# Shaping a nanobody against a DUF5659 domain

The target was a DUF5659 domain-containing protein from a spirochete endosymbiont of Olavius algarvensis: MEPIQTDSIQEHSIRTSDFYEAAYYLSEGIPPEEITCRHLNKNIICDFYFDPRQIGSHQFNYHSSQAIVNLLAFRRSYAEVLTCANQAKREYRKGQKSASYGE

The starting binder was a 125-residue nanobody: QVQLQESGGGLVQAGGSLRLSCAASGHTDGITAMGWFRQAPGKEREFVGAIYLRFGGPSYADSVKDRFTISRDNAKNTVYLEMNNLKPEDTAVYYCAALERRPSSLRLNDLKVYWGQGTQVTVSS

This is the structural model for those sequences.
């Protein structure tokens, strides 16, 4: 029996649009697997995806007020999250213009 | 709201095995992950492992990697921690935790963590 693999990384990953949460994971050495964007009304929202097998306790820590970080490591990681989000938004906007072309 | 009940703890000789269970009840359809933590006397609670219920393999703390296995049953309301080659250092109260995605906000990653009451595991040398 051959399983048909669902291809979306988004279905197999921890998703967050909370830049502080993403920065926390990055500050612990866990980079996002993928960043995608979507419209929500007039805004572009970026979603960061993380591998459940690498996340360890960190999602539990973040959501139970147990996340403890080195301040400077977090500050650097947050800046990097912002940079990645801005890049993803630029790529998303390019795809929107390409889709408007059709082909 | 979610309630978690651990069971299966007890006294075991070093090198032995135990299987812990955590049954989730209440409003369980929002649970996205379940995990195990442990706390030895005088120490801070530490992560043991977790499993994400939709997809993904389990993850484990380095100290228990290759000795412990997390699994779930077909009902998806119960997760297990199978502990093999137990060491005295594994002696602790073991807590189940569940991560629930709350429906209160679509723009935020609004998750809540629930804890069980704990079950004692004692490994004698």
């Amino acid at each position: 029996m051959e399983p048909i693999q669902t291809d979306s990384i988004q279905e197999h990953s921890i998703r967050t649009s909370d830049f502080y949460e993403a920065a926390y994971y990055l500050s612990e050495g866990i980079p996002p697997e993928e960043i995608t964007c979507r419209h929500l009304n007039k805004n572009i929202i970026c979603d960061f995806y993380f591998d459940p097998r690498q996340i360890g306790s960190h999602q539990f820590n973040y959501h139970s007020s147990q996340a403890i970080v080195n301040l400077l490591a977090f500050r650097r990681s947050y800046a990097e999250v912002l940079t990645c989000a801005n890049q993803a938004k630029r790529e998303y906007r390019k795809g929107q213009k390409s889709a408007s072309y059709g082909e | 709201q979610v309630q978690l009940q651990e069971s299966g703890g007890g006294l075991v000789q070093a090198g032995g095995s135990l299987r812990l269970s955590c049954a989730a009840s209440g409003h369980t359809d929002g649970i996205t992950a379940m995990g195990w933590f442990r706390q030895a006397p005088g120490k801070e609670r530490e992560f043991v492992g977790a499993i994400y219920l939709r997809f993904g393999g389990p993850s484990y703390a380095d100290s228990v990697k290759d000795r412990f296995t997390i699994s779930r049953d077909n009902a998806k309301n119960t997760v297990y921690l199978e502990m093999n080659n137990l060491k005295p250092e594994d002696t602790a109260v073991y807590y189940c935790a569940a991560l629930e995605r709350r429906p209160s906000s679509l723009r935020l990653n609004d998750l809540k963590v629930y804890w069980g009451q704990g079950t004692q595991v004692t490994v004698s040398s």

The site centred on a target helix. Binder Ala33, Phe37, Ala97, Leu99 and Val113 surrounded target Phe60, while binder Leu111 and Val113 met target His63. The nanobody's CDR2 loop lay against target Ile14 and Pro52, and its CDR3 loop reached target Thr16 and Ser17.

Numbering runs sequentially along each chain, without an antibody scheme. The structures and binding outcomes are all predictions, with no experimental measurements behind them. Each mutant was built on and compared with the best design so far, called the template.

## The helix face and its flanks

The short version for Y52A/L99F/L111P: predicted binding was far worse, and the template stayed. Alanine removed the CDR2 ring that had rested on target Ile14, Pro52 and Ile55, along with its hydrogen bond to target Gln59. The two CDR3 leucines had covered target Gln59, Phe60 and His63. The mutant could not be placed reliably, so its new contacts were unknown.

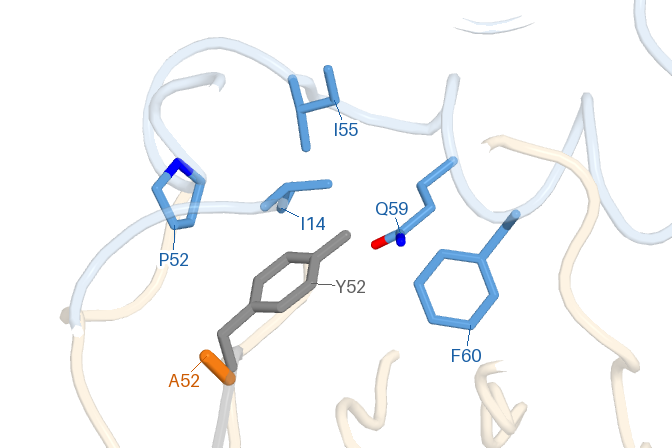
Y52A, overlaid on the earlier pose near target Ile14, Pro52, Ile55 and Gln59, with the old side chain gray, the new one orange and target residues blue. Dashes in these pictures mark polar contacts in a single prediction; the text follows the consensus of the predictions, so the two can differ.

G57D/S59N made a tighter binder in the prediction and became the template. In CDR2, Ser59 had only grazed the target, whereas the longer Asn59 hydrogen-bonded to the backbone of target Pro52. Binder Gly57 had brushed target Arg53, and Asp57 found no lasting partner. The new bond plausibly helped, though the substitutions were not separated.

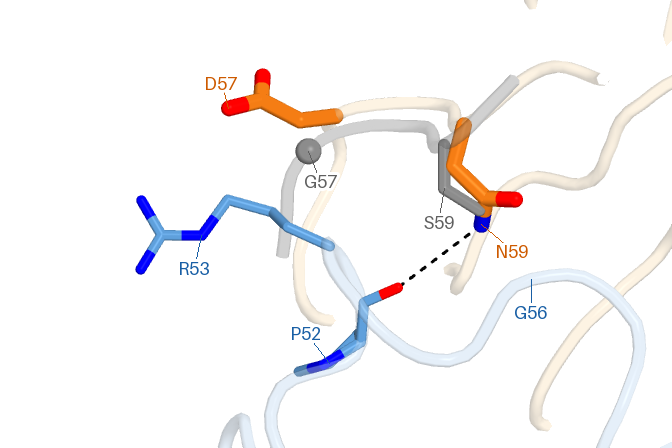
G57D/S59N beside target Pro52, Arg53 and Gly56.

Put simply, R102N/L108G/L111Y was predicted to make the binder stick more tightly, and all three CDR3 substitutions were kept. Binder Gly108 made a backbone hydrogen bond to target Arg15, where leucine had held no stable contact, and the backbone of binder Arg107 did likewise. Binder Tyr111 replaced leucine against target His63, position 102 stayed unengaged, and binder Asn109 traded target Thr16 for Asp18. A more flexible backbone or an aromatic partner for the histidine may have contributed.

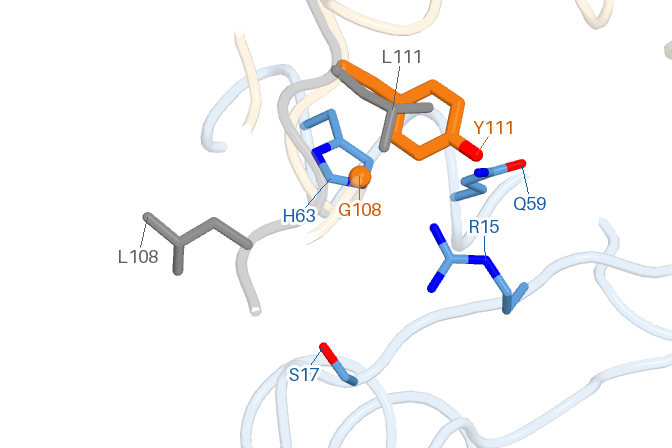
L108G/L111Y with target Arg15, Ser17, Gln59 and His63.

Consider P58T, which improved computed binding and was carried forward. Proline had made no consistent contact, and threonine only skimmed target Arg53. Nearby, binder Asp57 settled against target Pro52 as binder Phe55 left it, and binder Asn59 met target Gly56. Binder Asn109 also regained its hydrogen bond to target Thr16. Removing the rigid proline may have let CDR2 seat better.

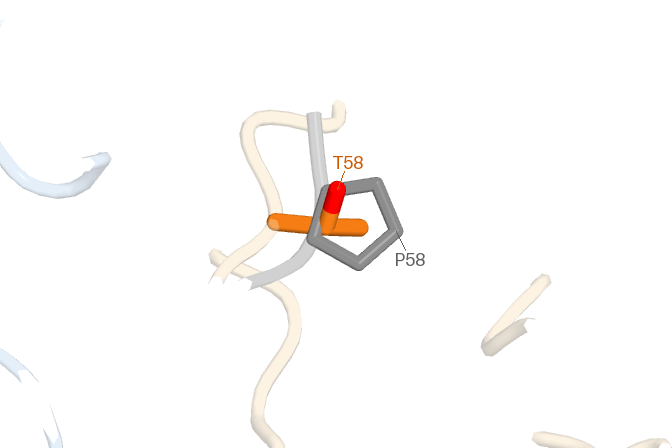
P58T, with no target residue close enough to be drawn.

## The polar contacts of CDR2 and CDR3

The short version for F55Y: likely no change in modelled binding, so the template kept phenylalanine. Both rings lay against target Glu11 and His12, and the tyrosine hydroxyl added a hydrogen bond to that glutamate. Such a bond may merely replace one with water.

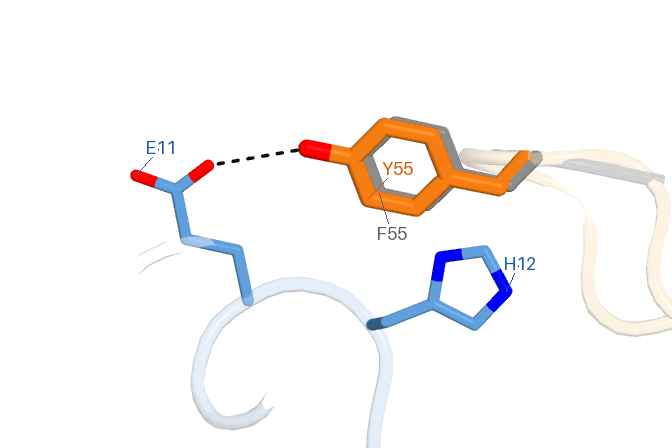
F55Y against target Glu11 and His12.

A97Y/N109M gave a far looser binder in the prediction and was dropped. Binder Asn109 had hydrogen-bonded to target Thr16 and Ser17, whereas the nonpolar methionine held no lasting contact. Binder Tyr97 still touched target Phe60, but the nanobody shifted, and its Ala33 lost that ring. Crowding, lost polar bonds or both could have been responsible.

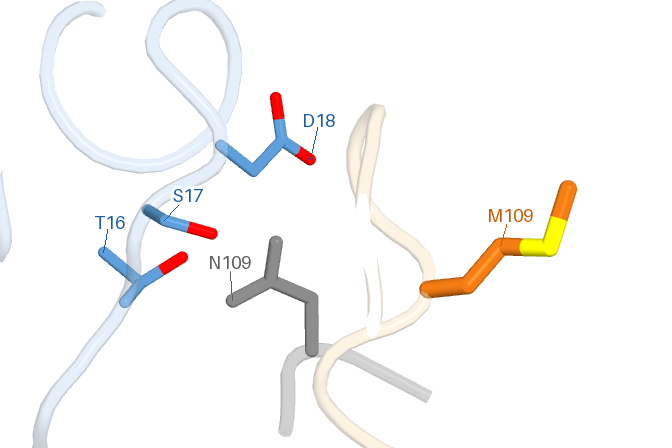
N109M near target Thr16, Ser17 and Asp18.

Put simply, N59E was predicted to make the binder stick far less tightly, and it was discarded. Asparagine had hydrogen-bonded to the backbone of target Pro52 and Gly56. Glutamate bonded to the backbone of target Ile55 and Gly56 and lay against target Arg53 and Gln54. Longer, charged and unable to donate a hydrogen bond, it may have suited this stretch poorly despite those contacts.

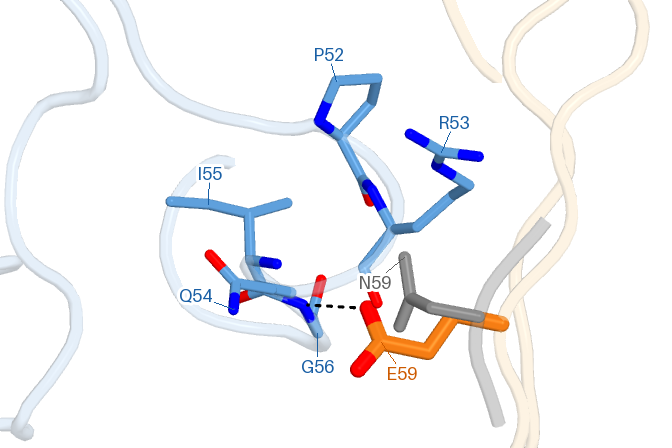
N59E along target Pro52 to Gly56.

Consider D57Q/N59H, which worsened computed binding and was not kept. Binder Gln57 retained contact with target Pro52 and Arg53 and added a bond to the backbone of target His12. Binder His59 bonded to the backbone of target Arg53 in place of Pro52 and Gly56, while binder Arg107 lost its bond to target Arg15. The histidine ring may have been a poor stand-in for the small amide, though it was not tested alone.

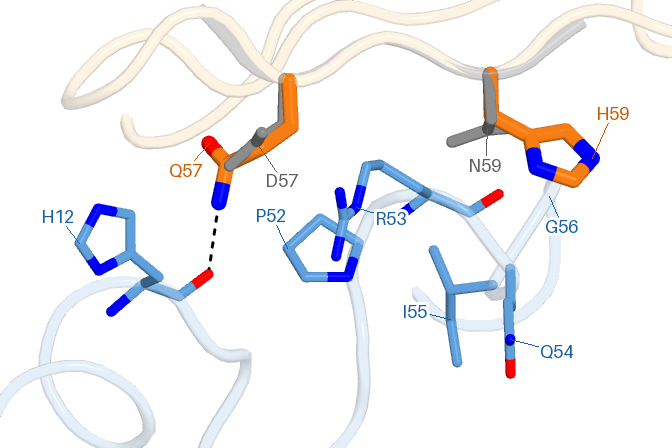
D57Q/N59H with target His12 and Pro52 to Gly56.

## The aromatic core and its edges

The short version for V113D: predicted binding was about the same, and valine stayed. This CDR3 valine had touched target Phe60, His63 and Ser64, while aspartate kept only the serine. Binder Leu99 also lost target His63, and binder Arg107 its bond to target Arg15. The contacts did not explain why these losses cost so little.

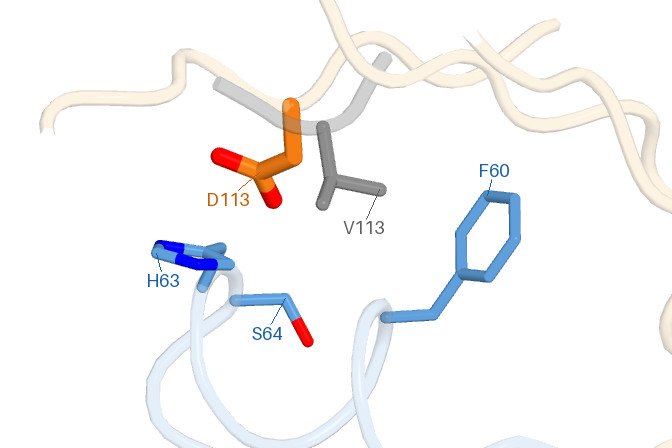
V113D beside target Phe60, His63 and Ser64.

F55Y/A97I/Y111T was expected to make a far looser binder and was set aside. Binder Tyr55 kept target His12 but not Glu11, while binder Ile97 and Thr111 still met target Phe60 and His63, respectively. The pose moved, separating framework Phe37 and Phe47 from target Ser57 and Gly56. Since F55Y alone had been neutral, extra bulk at binder position 97 or the missing ring at 111 seemed likelier causes.

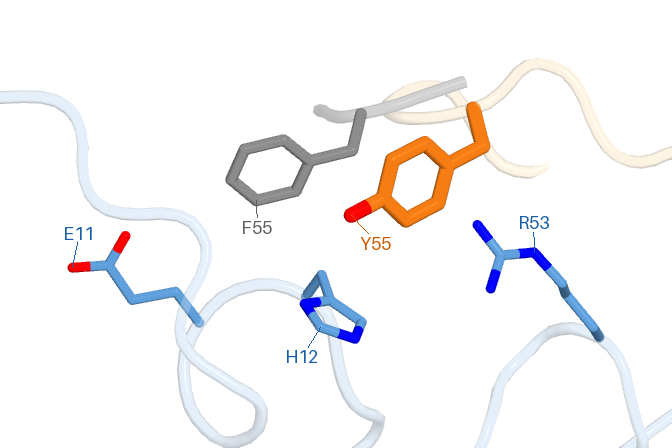
F55Y near target Glu11, His12 and Arg53.

Put simply, A50V/Y52K left the binder with a far weaker predicted grip, and the template stood. Binder Ala50 had touched target Phe60, and binder Tyr52 had covered target Ile14, Pro52 and Ile55. No dependable pose emerged. Valine may have crowded the core, or lysine may have brought a charge onto a nonpolar patch.

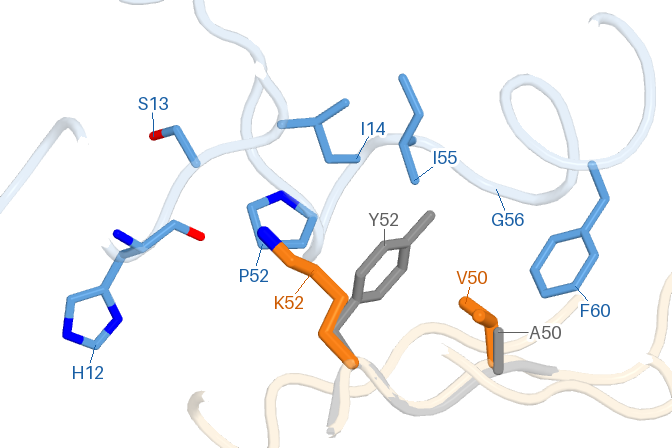
A50V/Y52K, overlaid on the earlier pose near target Ile14, Pro52, Ile55 and Phe60.

## The target's strands and neighbouring contacts

Consider G108E, which left computed binding about where it was and was not adopted. Glycine had only lightly touched target Arg15 in this template, whereas glutamate formed salt bridges with target Arg15 and Arg38. However, binder Arg107 lost its bond to target Arg15, and binder Asn109 lost part of its hold on target Ser17. The gains and losses may have cancelled.

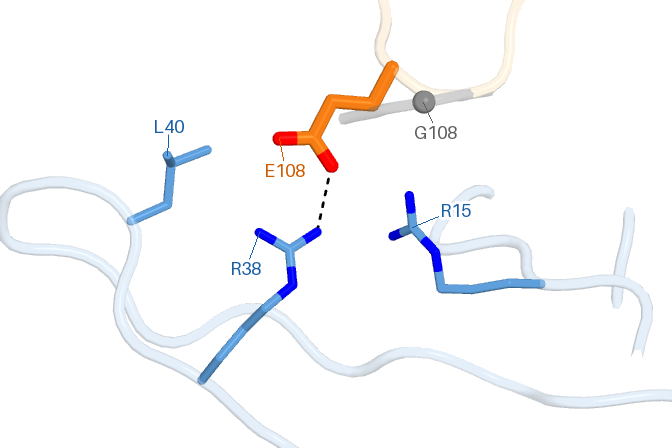
G108E with target Arg15, Arg38 and Leu40.

The short version for Y52D: modelled binding was worse, so tyrosine stayed. Aspartate still touched target Pro52 but gave up target Ile14, Ile55 and the hydrogen bond to Gln59. A new bond from binder Arg54 to the backbone of target Ser13 apparently did not compensate. This single substitution suggested that the patch preferred a large aromatic side chain.

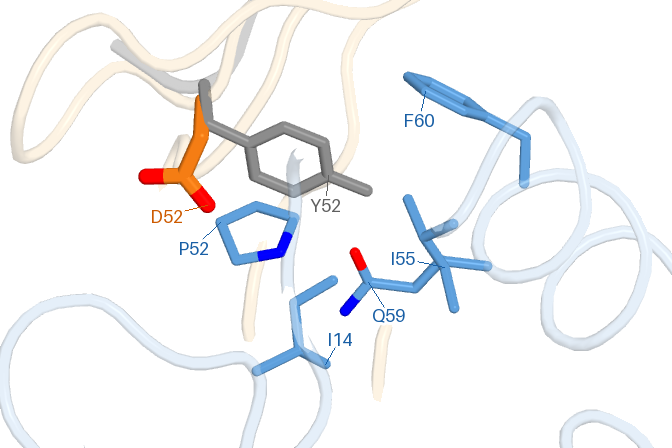
Y52D among target Ile14, Pro52, Ile55 and Gln59.

A50I/L106I/Y111S made a far looser binder by prediction and was rejected. Binder Ile50 and Ser111 kept their predecessors' contacts with target Phe60 and His63, and binder Ile106 leaned on target Leu40, which leucine had only brushed. Elsewhere, binder Asn59 and Arg107 lost bonds to target Gly56 and Arg15. Added bulk in the core and a lost ring were again plausible but inseparable causes.

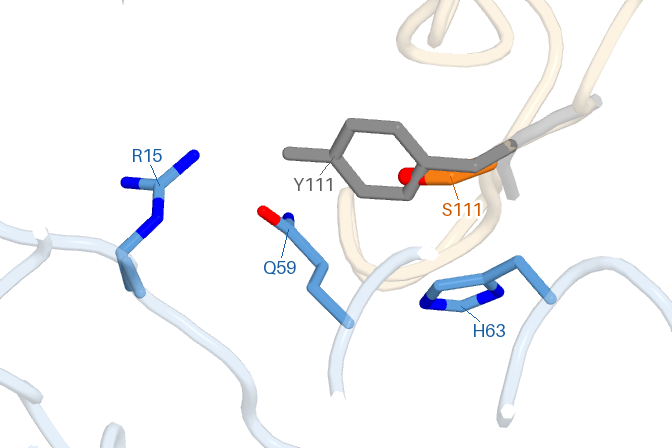
Y111S near target Arg15, Gln59 and His63.

Put simply, F55S/N59E/N109G was predicted to stick far less tightly and was not retained. Binder Ser55 lost the ring's packing against target Glu11 and His12, and binder Glu59 touched target Gly56 without asparagine's hydrogen bonds. Binder Gly109 exchanged the bonds to target Thr16 and Ser17 for a backbone bond to target Arg15. N59E had been very costly alone, so the share of the other two was unclear.

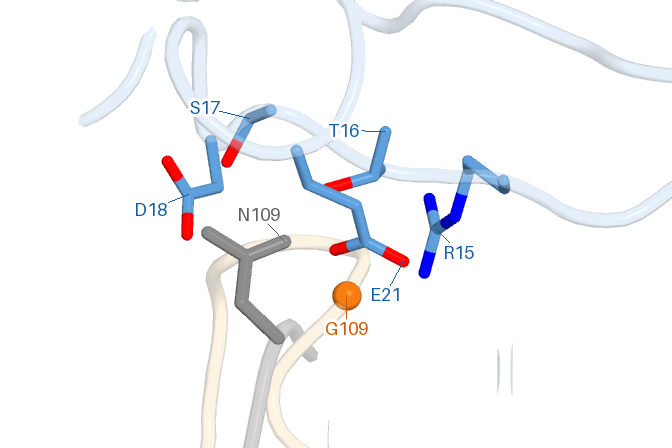
N109G beside target Arg15, Thr16, Ser17 and Asp18.

Consider G35K/N59R/R107K, which greatly worsened computed binding and left the template unchanged. In CDR1, Gly35 had sat just within reach of target Phe60, while binder Asn59 had bonded to target Pro52 and Gly56, and the backbone of binder Arg107 to target Arg15. Long, charged side chains may not have fitted at binder positions 35 or 59, but there was no trustworthy pose to check.

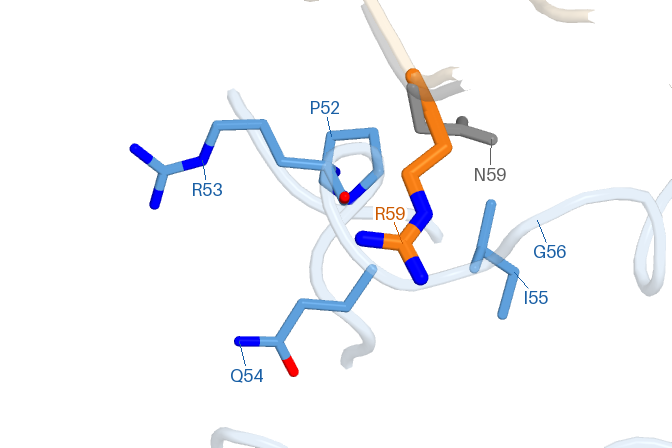
N59R, overlaid on the earlier pose along target Pro52 to Gly56.

## The whole interface

The best design carried G57D/P58T/S59N/R102N/L108G/L111Y and was predicted, with a confidently modelled interface, to bind far better than the start: QVQLQESGGGLVQAGGSLRLSCAASGHTDGITAMGWFRQAPGKEREFVGAIYLRFGDTNYADSVKDRFTISRDNAKNTVYLEMNNLKPEDTAVYYCAALERNPSSLRGNDYKVYWGQGTQVTVSS

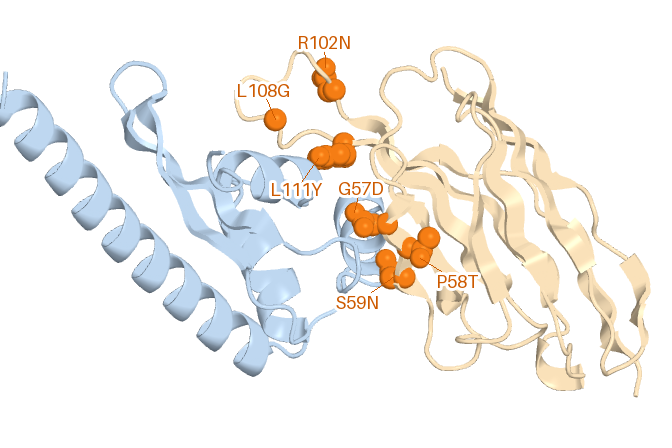
The final complex, with the target pale blue, the binder pale orange and side chains that differ from the start as orange spheres.

The predictions favored a nonpolar cradle for target Phe60, formed by binder Phe37, Leu99 and Val113 with small alanines at 33, 50 and 97. Every mutant that enlarged binder position 35, 50 or 97 fared far worse, although always alongside other substitutions.

In CDR2, they favored an aromatic Tyr52 over target Ile14, Pro52 and Ile55, threonine rather than proline at binder position 58, and a short, neutral amide at 59 to bond with the target backbone. Y52D and especially N59E were the clearest substitutions to avoid.

In CDR3, they favored a polar Asn109 beside target Thr16 and Ser17 and an aromatic Tyr111 against target His63, both inferred from combined substitutions. Binder positions 55, 108 and 113 tolerated tyrosine, glutamate and aspartate, respectively, but an extra hydrogen bond or salt bridge was not in itself enough to improve predicted binding.